Substitutions in an antibody Fv designed against ribosomal silencing factor RsfS

Target, RsfS from Planctomycetota: MLLPFELPVTESTSSPKSVRENARGHDLAIAIARIIEETRGKDIRILDLRSVTEVFDYFVIATGSSRRQMHAVSDEIERVVKAEWGDEKRGIEGYDESRWIVLDYGDVIVQLFDADSRQYWDLEHLWGDAKRVELPQSEESLRSTDS

Starting Fv, with VH and VL each numbered sequentially: VH: QVQLTESGPGLVAPSQSLSITCTVSGFQFRITPYHWVRQPPGKGLEWLVVINMVGVGAYNSALKSRLSISKDNSKSQVFLKMNSLQTDDTAMYYCARGLQMLYWGQGTTLTVSS VL: DIELTQSPATLSVTPGDSVSLSCRASQSIRDFLHWYQQKSHESPRLLIKYASTLTSGIPSRFSGSGSGTDFTLSINSVETEDFGMYFCQQGYSLPLTFGGGTKLEIK

Predicted structure:
Amino acid sequence: MLLPFELPVTESTSSPKSVRENARGHDLAIAIARIIEETRGKDIRILDLRSVTEVFDYFVIATGSSRRQMHAVSDEIERVVKAEWGDEKRGIEGYDESRWIVLDYGDVIVQLFDADSRQYWDLEHLWGDAKRVELPQSEESLRSTDS
Amino acid sequence: QVQLTESGPGLVAPSQSLSITCTVSGFQFRITPYHWVRQPPGKGLEWLVVINMVGVGAYNSALKSRLSISKDNSKSQVFLKMNSLQTDDTAMYYCARGLQMLYWGQGTTLTVSS
Amino acid sequence: DIELTQSPATLSVTPGDSVSLSCRASQSIRDFLHWYQQKSHESPRLLIKYASTLTSGIPSRFSGSGSGTDFTLSINSVETEDFGMYFCQQGYSLPLTFGGGTKLEIK
């Protein structure tokens, strides 16, 4: 199946009214996750919050290895998202300490933790109803490996 | 000008409920956690609850059955409710902003007395 | 729950003295230890985050050290404005907990 997460067969009709469409936000979240991957972020997770809250649509969560690396990840996200998506961040928290950095892109929220601070991410039990968005394999990755 | 301001009833009878509000200005309200912390007269600080950016609370287990936290992003307000008040709930109640509780309100006093 | 034990309970000093306040955790909290100052009739003020990182705007005479279970707040050359209560707080696991406090008072 080409689009396994296609709309649940809005069969018609009684489409789930509580789930607003946001293909752009979905694609932005994936793009950010790829930037994090390319800048060596770890344990990358994308959560779909549209059925959980009206305030945010997607979280992108990752772990960084050092303050310097987390600065680099954060700066690269900002640069690429501005250059390729035209989006300016609405705000940032925690950049100086780099224990938990939050980048606010409106309906997409990026959260970078150092390894030790990831325990606040263990509040995942508080986000447990959010659906996980799978990060698609890159074409290069798919081509280069399967034996 | 960044500020947190608590407001509450001041005096409440035993067995009643507390509702207190933290009003926040000068910050990006929606992307940070908020905490409630209390301090009985002449005593130390007791953490009660935190609310995350999506509105989900994590509670001090000793008080969990009596506490409820919520927030309203459109008003930049955090709310604490506490049921079944007793005299030992008499304390100063503070709200605080951030993972490390960098910013605190000035507190509001609750006295539980008949 | 992670218990934090602060010592001494009271520390009497003369301005100009240098002092150290101790906080001990009942289990390892890595560097998730924060220090607060509370003056009479005021809310707590964050001094040190993550054991050793000075909060912006806090005088450099304050410093923190330690990791695991044993932590120290040091004040180099105490000034008259430094008298008050000092609390440590762990941010490692819920529930978040505070130490019982050390009162720094003028001798």
């Amino acid at each position: 199946m080409l689009l396994p997460f296609e709309l649940p067969v809005t069969e018609s009709t009684s489409s789930p009214k509580s789930v607003r469409e946001n293909a752009r936000g979905h694609d932005l979240a994936i793009a950010i996750a790829r930037i994090i991957e390319e800048t060596r972020g770890k344990d990358i997770r994308i959560l779909d919050l549209r059925s959980v809250t009206e305030v945010f649509d997607y979280f992108v969560i990752a772990t960084g290895s050092s303050r310097r690396q987390m600065h680099a990840v954060s700066d690269e996200i900002e640069r690429v998202v501005k250059a390729e998506w035209g989006d300016e961040k609405r705000g940032i928290e925690g950049y100086d300490e780099s224990r938990w950095i939050v980048l606010d892109y409106g309906d997409v929220i990026v959260q970078l933790f150092d390894a030790d601070s990831r325990q606040y991410w263990d509040l995942e039990h508080l986000w447990g109803d959010a659906k996980r968005v799978e990060l698609p394999q890159s074409e290069e990755s798919l081509r280069s490996t399967d034996s | 000008q960044v500020q947190l301001t608590e407001s509450g009833p001041g005096l409440v009878a035993p067995s009643q409920s507390l509702s207190i509000t933290c009003t926040v200005s000068g910050f990006q309200f929606r992307i940070t956690p908020y905490h409630w912390v209390r301090q009985p007269p002449g005593k130390g600080l007791e953490w009660l609850v935190v609310i995350n950016m999506v509105g989900v609370g994590a509670y001090n287990s000793a008080l969990k059955s009596r506490l409820s936290i919520s927030k309203d992003n459109s008003k930049s307000q955090v709310f604490l409710k506490m049921n079944s008040l007793q005299t030992d709930d008499t304390a100063m109640y503070y709200c605080a902003r951030g993972l490390q509780m960098l910013y605190w309100g000035q507190g509001t006093t609750l006295t539980v007395s008949s | 729950d992670i218990e934090l034990t602060q010592s001494p309970a009271t520390l009497s000093v003369t301005p100009g003295d240098s002092v150290s306040l101790s906080c001990r955790a009942s289990q390892s909290i890595r560097d998730f230890l924060h220090w607060y100052q509370q003056k009479s009739h005021e809310s707590p003020r964050l001094l040190i985050k993550y054991a050793s990182t000075l909060t912006s705007g806090i005088p450099s005479r304050f410093s923190g050290s330690g990791s695991g279970t044993d932590f120290t707040l040091s004040i180099n050359s105490v000034e008259t404005e430094d008298f008050g209560m000092y609390f440590c707080q762990q941010g490692y696991s819920l529930p978040l907990t505070f130490g019982g406090g050390t009162k720094l008072e003028i001798k």

All structures and binding outcomes described here were predicted by computation, and none was measured.

Mutant 1. VH Q28G+V56Q replaced Gln28, which lay against target Gly91, and Val56, which had no stable contact. Carrying this pair, the binder was predicted to attach far less firmly than the starting design. No reliable binding mode emerged, so contacts could not explain the loss, although glycine may have loosened CDR-H1.

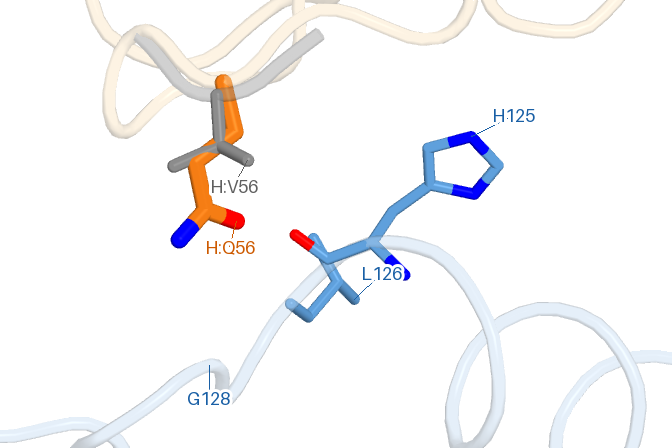
VH V56Q is shown near target His125, Leu126 and Gly128, with the old side chain gray, the new one orange and target residues blue. These views use one predicted model apiece and draw its polar contacts as dashes; the description keeps to bonds found in a majority of the models.

Mutant 2. VH I31L+G57A changed Ile31, which touched target Glu93, Val102 and Asp104, and the noncontacting Gly57. When these substitutions entered the starting design, predicted binding declined sharply. VH Leu31 kept those partners and VH Ala57 grazed target Phe5, but the binder shifted and VH Met53 left target Val102. Leucine's different branching may have fitted the target's strands poorly.

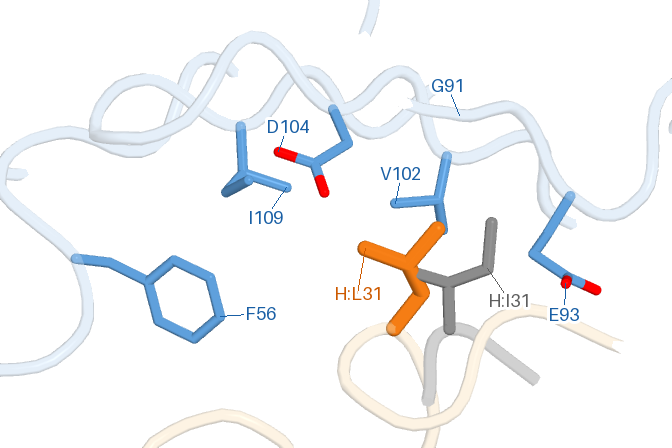
VH I31L is shown with target Glu93, Val102 and Asp104.

Mutant 3. VH P33I+A58S replaced Pro33 in CDR-H1, which grazed target Trp100, and the noncontacting Ala58. The modelled interface was plausibly more stable, and this became the best design so far. The binder shifted and VH Ile33 settled against target Trp100, although VH Met53 again left target Val102. Since VH Ser58 made no stable contact, better hydrophobic coverage of the indole was the likelier explanation.

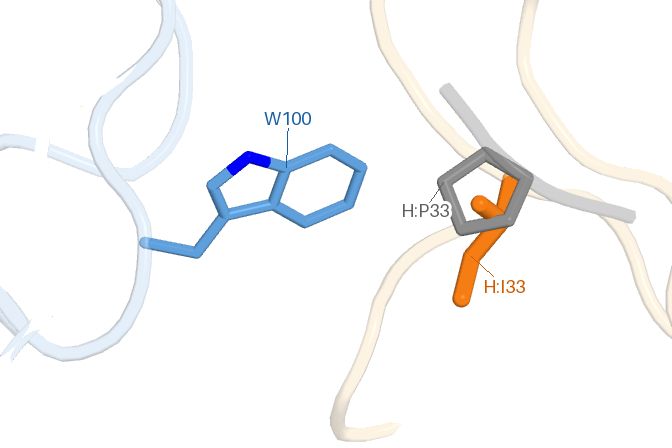
VH P33I is shown with target Trp100.

Mutant 4. VH V54I + VL R30L changed a CDR-H2 valine touching target Phe59 and Trp127, and a CDR-L1 arginine salt-bridged to target Asp116. According to the structural model, the pair increased binding, and both were retained. VH Ile54 additionally reached target Thr53 and Phe56, while VL Leu30 lay against target Asp116 and Tyr120. Added nonpolar contact apparently outweighed losing the salt bridge and a hydrogen bond from VH Arg30 to the target Val55 backbone.

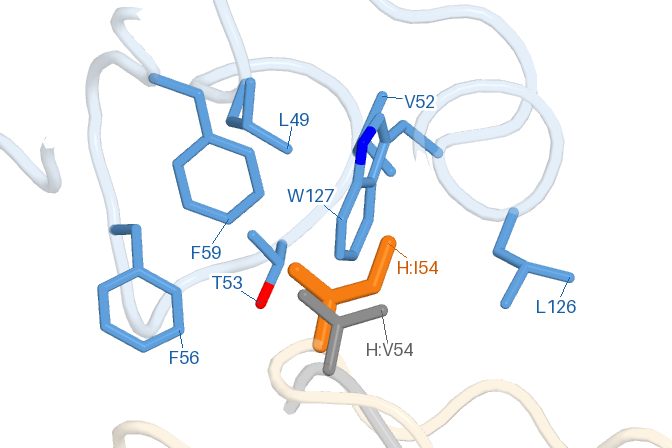
VH V54I is shown with target Thr53, Phe56, Phe59 and Trp127.

Mutant 5. VH I54F + VL Y92K altered that isoleucine and a CDR-L3 tyrosine hydrogen-bonded to target Tyr120. Carrying both, the binder was expected to attach far less firmly than the best design so far. VL Lys92 kept the hydrogen bond, but VH Phe54 left target Trp127 and reached Leu7, Pro8 and Leu49. The bulky ring may have displaced the binder, whose CDR-H1 lost contacts with target Glu93 and Trp100.

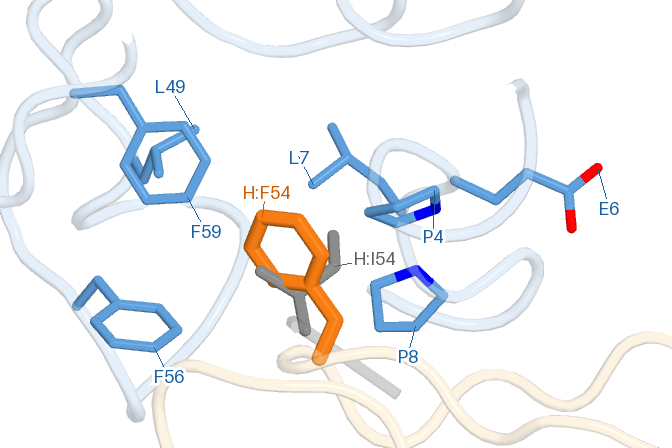
VH I54F is shown with target Leu7, Pro8, Leu49, Phe56 and Phe59.

Mutant 6. VH R30Y+I54Q replaced Arg30, which touched target Phe56, salt-bridged Asp104 and hydrogen-bonded to the Gly106 backbone, together with VH Ile54 at the aromatic patch. When these entered the best design so far, predicted binding declined steeply. The binder could not be placed reliably, so the lost charge pair and a polar amide among aromatic rings remained only possible causes.

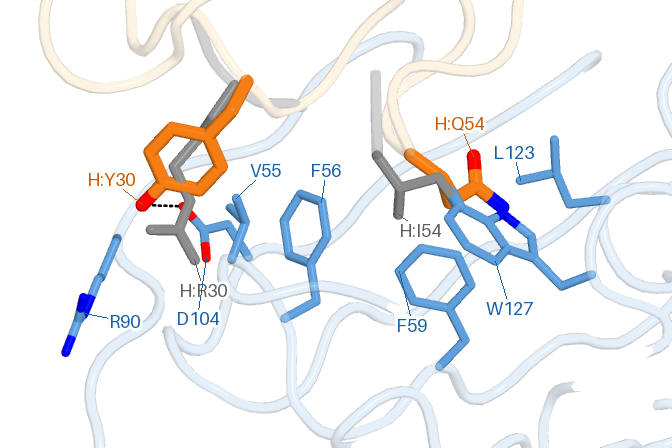
VH R30Y+I54Q is shown with target Phe56, Phe59, Asp104 and Trp127.

Mutant 7. VL Y50A+L96Y changed Tyr50, which rested on target Arg99, and the noncontacting Leu96. The computed interface was plausibly less stable. VL Tyr96 reached target Tyr120 and Trp121, but VL Ala50 scarcely met Arg99. Losing an aromatic face beside the target's arginine may have cost more than the new packing supplied.

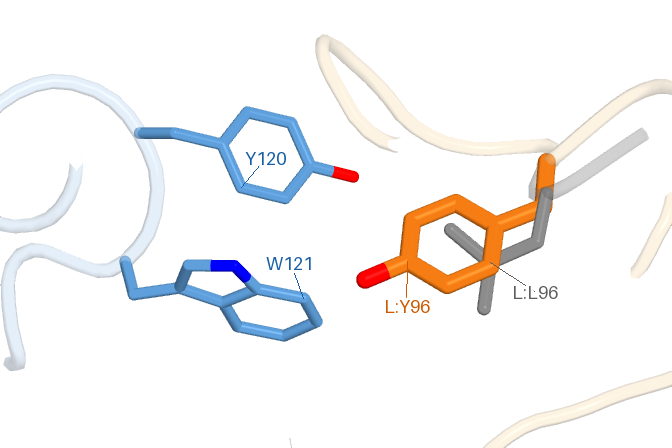
VL L96Y is shown with target Tyr120 and Trp121.

Mutant 8. VH Q28K+R30Y + VL Y92L replaced residues whose partners included target Gly91, Asp104 and Tyr120, respectively. According to the model, the combination decreased binding. VH Lys28 lay against the like-charged target Arg90, VH Tyr30 offered Asp104 a hydrogen bond instead of a salt bridge, and VL Leu92 touched Tyr120 without hydrogen bonding. Each could have contributed, as could the withdrawal of VH Ile31 from target Gly91 and Ile92.

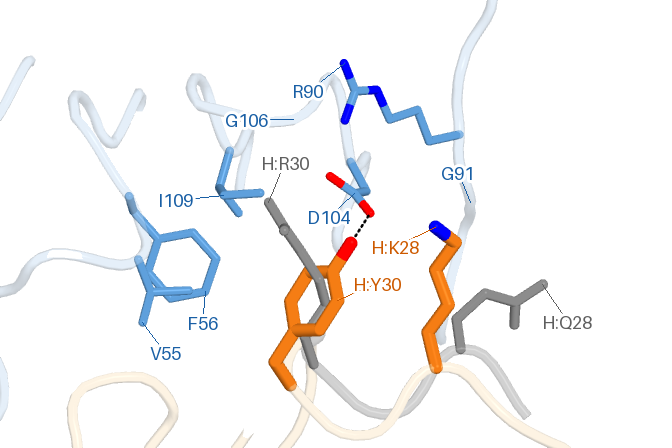
VH Q28K+R30Y is shown with target Phe56, Arg90, Gly91 and Asp104.

Mutant 9. VH I31L+I33P changed two isoleucines, the first spanning target Gly91, Ile92, Glu93, Val102 and Asp104, the second touching target Trp100 and Trp121. Carrying these substitutions, the binder was predicted to hold far less firmly. VH Leu31 lost target Ile92 and VH Pro33 lost target Trp121. Together with mutants 2 and 3, this suggested that isoleucine fitted both sites better.

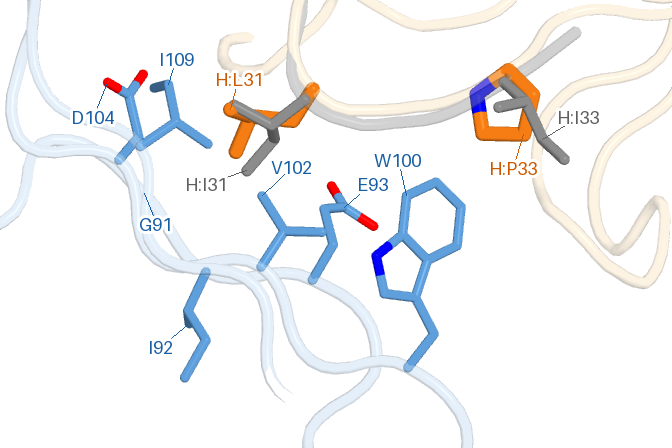
VH I31L+I33P is shown with target Ile92, Glu93, Trp100 and Val102.

Mutant 10. VH R30P+I31Y replaced the arginine paired with target Asp104 and the neighboring isoleucine on the target's strands. When both were introduced, modelled binding fell greatly. VH Pro30 only brushed target Phe56, VH Tyr31 hydrogen-bonded to Asp104, and VH Thr32 left target Glu93. The new bond probably could not make up for the lost salt bridge and altered packing.

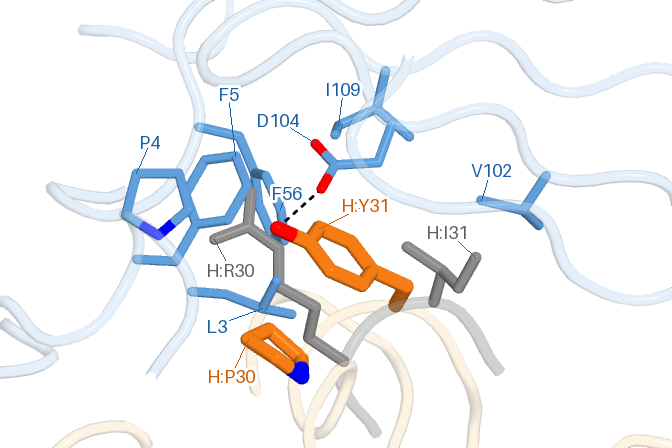
VH R30P+I31Y is shown with target Phe56, Asp104 and Ile109.

Mutant 11. VH R30N+L99A changed the same arginine and a CDR-H3 leucine lying against target Trp100 and Trp121. The predicted interface was plausibly much less stable. VH Asn30 touched target Val55 and Phe56 but bonded to neither Asp104 nor Gly106. VH Ala99 still met both tryptophans, so the lost polar bonds were a likely cause, perhaps compounded by alanine's smaller surface.

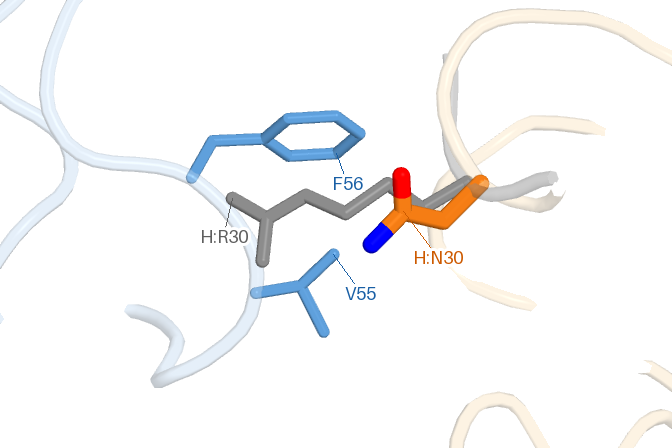
VH R30N is shown with target Val55 and Phe56, with the previous binder superimposed on the new pose.

Mutant 12. VH I31T+R97K replaced the isoleucine on the target's strands and a CDR-H3 arginine salt-bridged to target Glu93. According to the model, binding was essentially unaffected, and the pair was not retained. VH Lys97 kept the salt bridge, while VH Thr31 held only target Val102 and Asp104. Threonine's isoleucine-like branching, and a regained bond from VH Arg30 to the target Val55 backbone, may have offset the reduced packing.

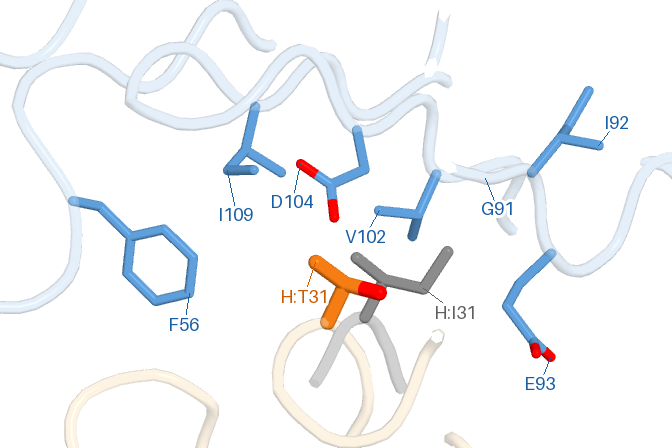
VH I31T is shown with target Glu93, Val102 and Asp104.

Mutant 13. VH N52R+L99I changed a CDR-H2 asparagine hydrogen-bonded to the target Leu126 backbone, and the leucine on target Trp100 and Trp121. Carrying this pair, the binder was expected to attach much less firmly. Its position shifted, VH Arg52 touched target Trp121 and Leu126 without the hydrogen bond, and VH Ile99 kept only Trp100. Arginine was perhaps too long to reproduce the backbone bond.

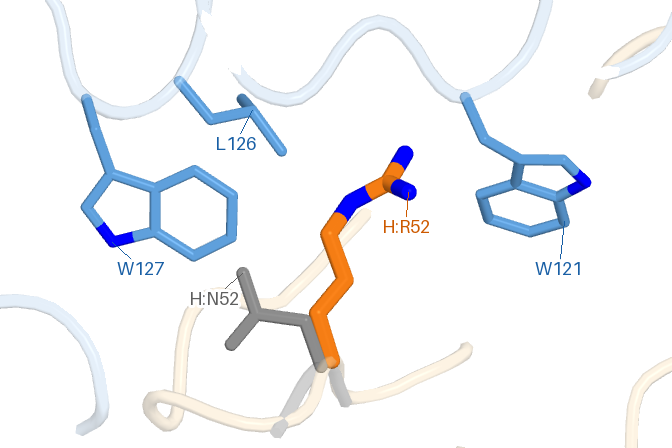
VH N52R is shown with target Trp121, Leu126 and Trp127.

Mutant 14. VH L99F + VL K49R+T53N altered the same leucine, a framework lysine salt-bridged to target Glu97, and a noncontacting threonine. When these entered the best design so far, predicted binding declined. VL Arg49 kept the salt bridge and VL Asn53 added a hydrogen bond to Glu97. However, VH Phe99 traded target Trp121 for Glu93 and Val102, and VH Met53 left target Phe59 and Trp100, suggesting that the rigid ring disturbed nearby packing.

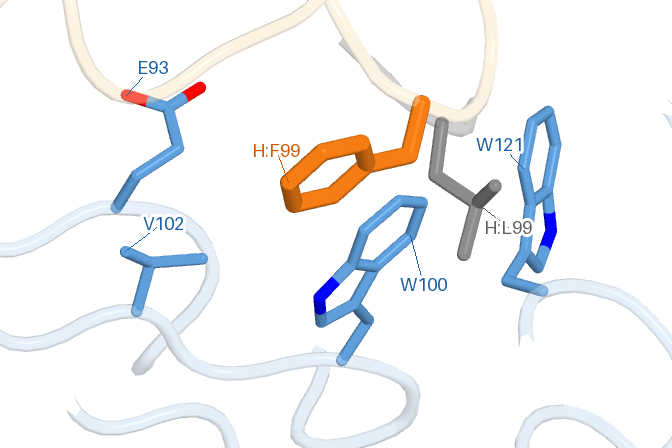
VH L99F is shown with target Glu93, Trp100, Val102 and Trp121.

Mutant 15. VH R97K + VL Y50V replaced the arginine paired with target Glu93 and the tyrosine on target Arg99. The modelled interface was plausibly less stable. Both new residues kept those partners, so the contacts gave no clear explanation. Because VH R97K had appeared tolerable in mutant 12, loss of the aromatic ring was the likelier cause, as in mutant 7.

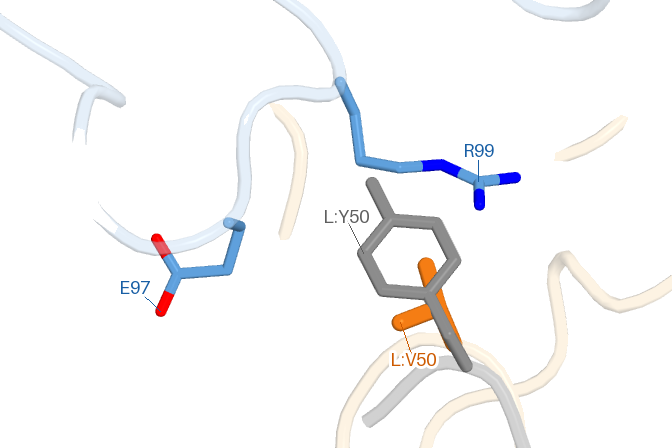
VL Y50V is shown with target Glu97 and Arg99.

Mutant 16. VH L99M+Q100E + VL Y92R changed the leucine on target Trp100 and Trp121, a glutamine grazing target Glu97 and Arg99, and the tyrosine bonded to target Tyr120. According to the structural model, the combination increased binding, and it was retained. VH Met99 kept both tryptophans and reached target Arg99, VH Glu100 brushed target Glu97, and VL Arg92 exchanged Tyr120 for a hydrogen bond to the target Asp116 backbone. Methionine's flexibility and arginine's reach may both have helped, but neither was tested alone.

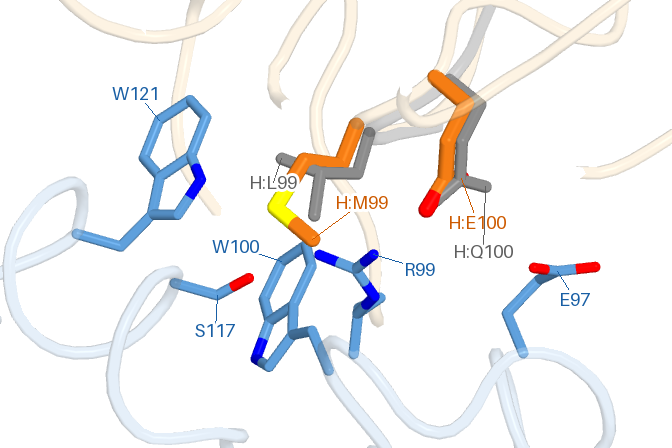
VH L99M+Q100E is shown with target Glu97, Arg99, Trp100 and Trp121.

The best design overall combined VH P33I+V54I+A58S+L99M+Q100E with VL R30L+Y92R and was predicted to bind far better than the starting Fv, through a confidently modelled interface.

Final sequence: VH: QVQLTESGPGLVAPSQSLSITCTVSGFQFRITIYHWVRQPPGKGLEWLVVINMIGVGSYNSALKSRLSISKDNSKSQVFLKMNSLQTDDTAMYYCARGMEMLYWGQGTTLTVSS VL: DIELTQSPATLSVTPGDSVSLSCRASQSILDFLHWYQQKSHESPRLLIKYASTLTSGIPSRFSGSGSGTDFTLSINSVETEDFGMYFCQQGRSLPLTFGGGTKLEIK

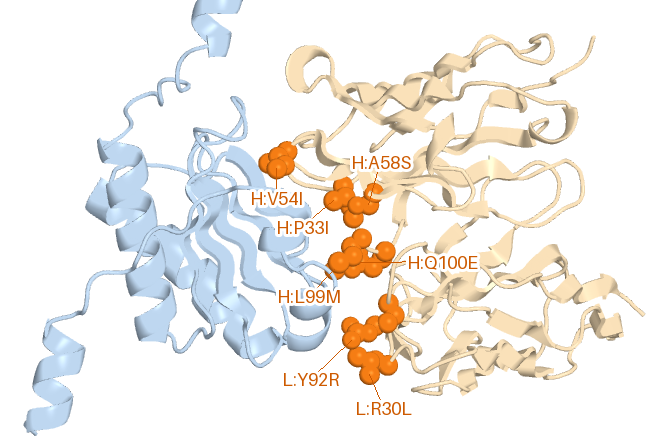
The final complex is shown with the target pale blue, the binder pale orange and side chains that differ from the start as orange spheres.

Although substitutions were always tested in combination, the predictions favored medium-sized hydrophobic side chains against the target's aromatic residues. These were VH Ile33 and Met99 on target Trp100 and Trp121, and VH Met53 and Ile54 on target Phe56, Phe59 and Trp127. They also favored a β-branched residue at VH 31 on the target's strands and an aromatic ring at VL 50 beside target Arg99. The favored polar contacts ran from VH Arg30 to target Asp104, from a cation at VH 97 to target Glu93, and from VH Asn52 and possibly VL Arg92 to the target backbone, while VL Asp31 and Lys49 paired with target Arg99 and Glu97. The predictions disfavored designs that replaced VH Arg30, VH Asn52 or VL Tyr50, as well as those with leucine or tyrosine at VH 31, phenylalanine or glutamine at VH 54, or alanine, isoleucine or phenylalanine at VH 99.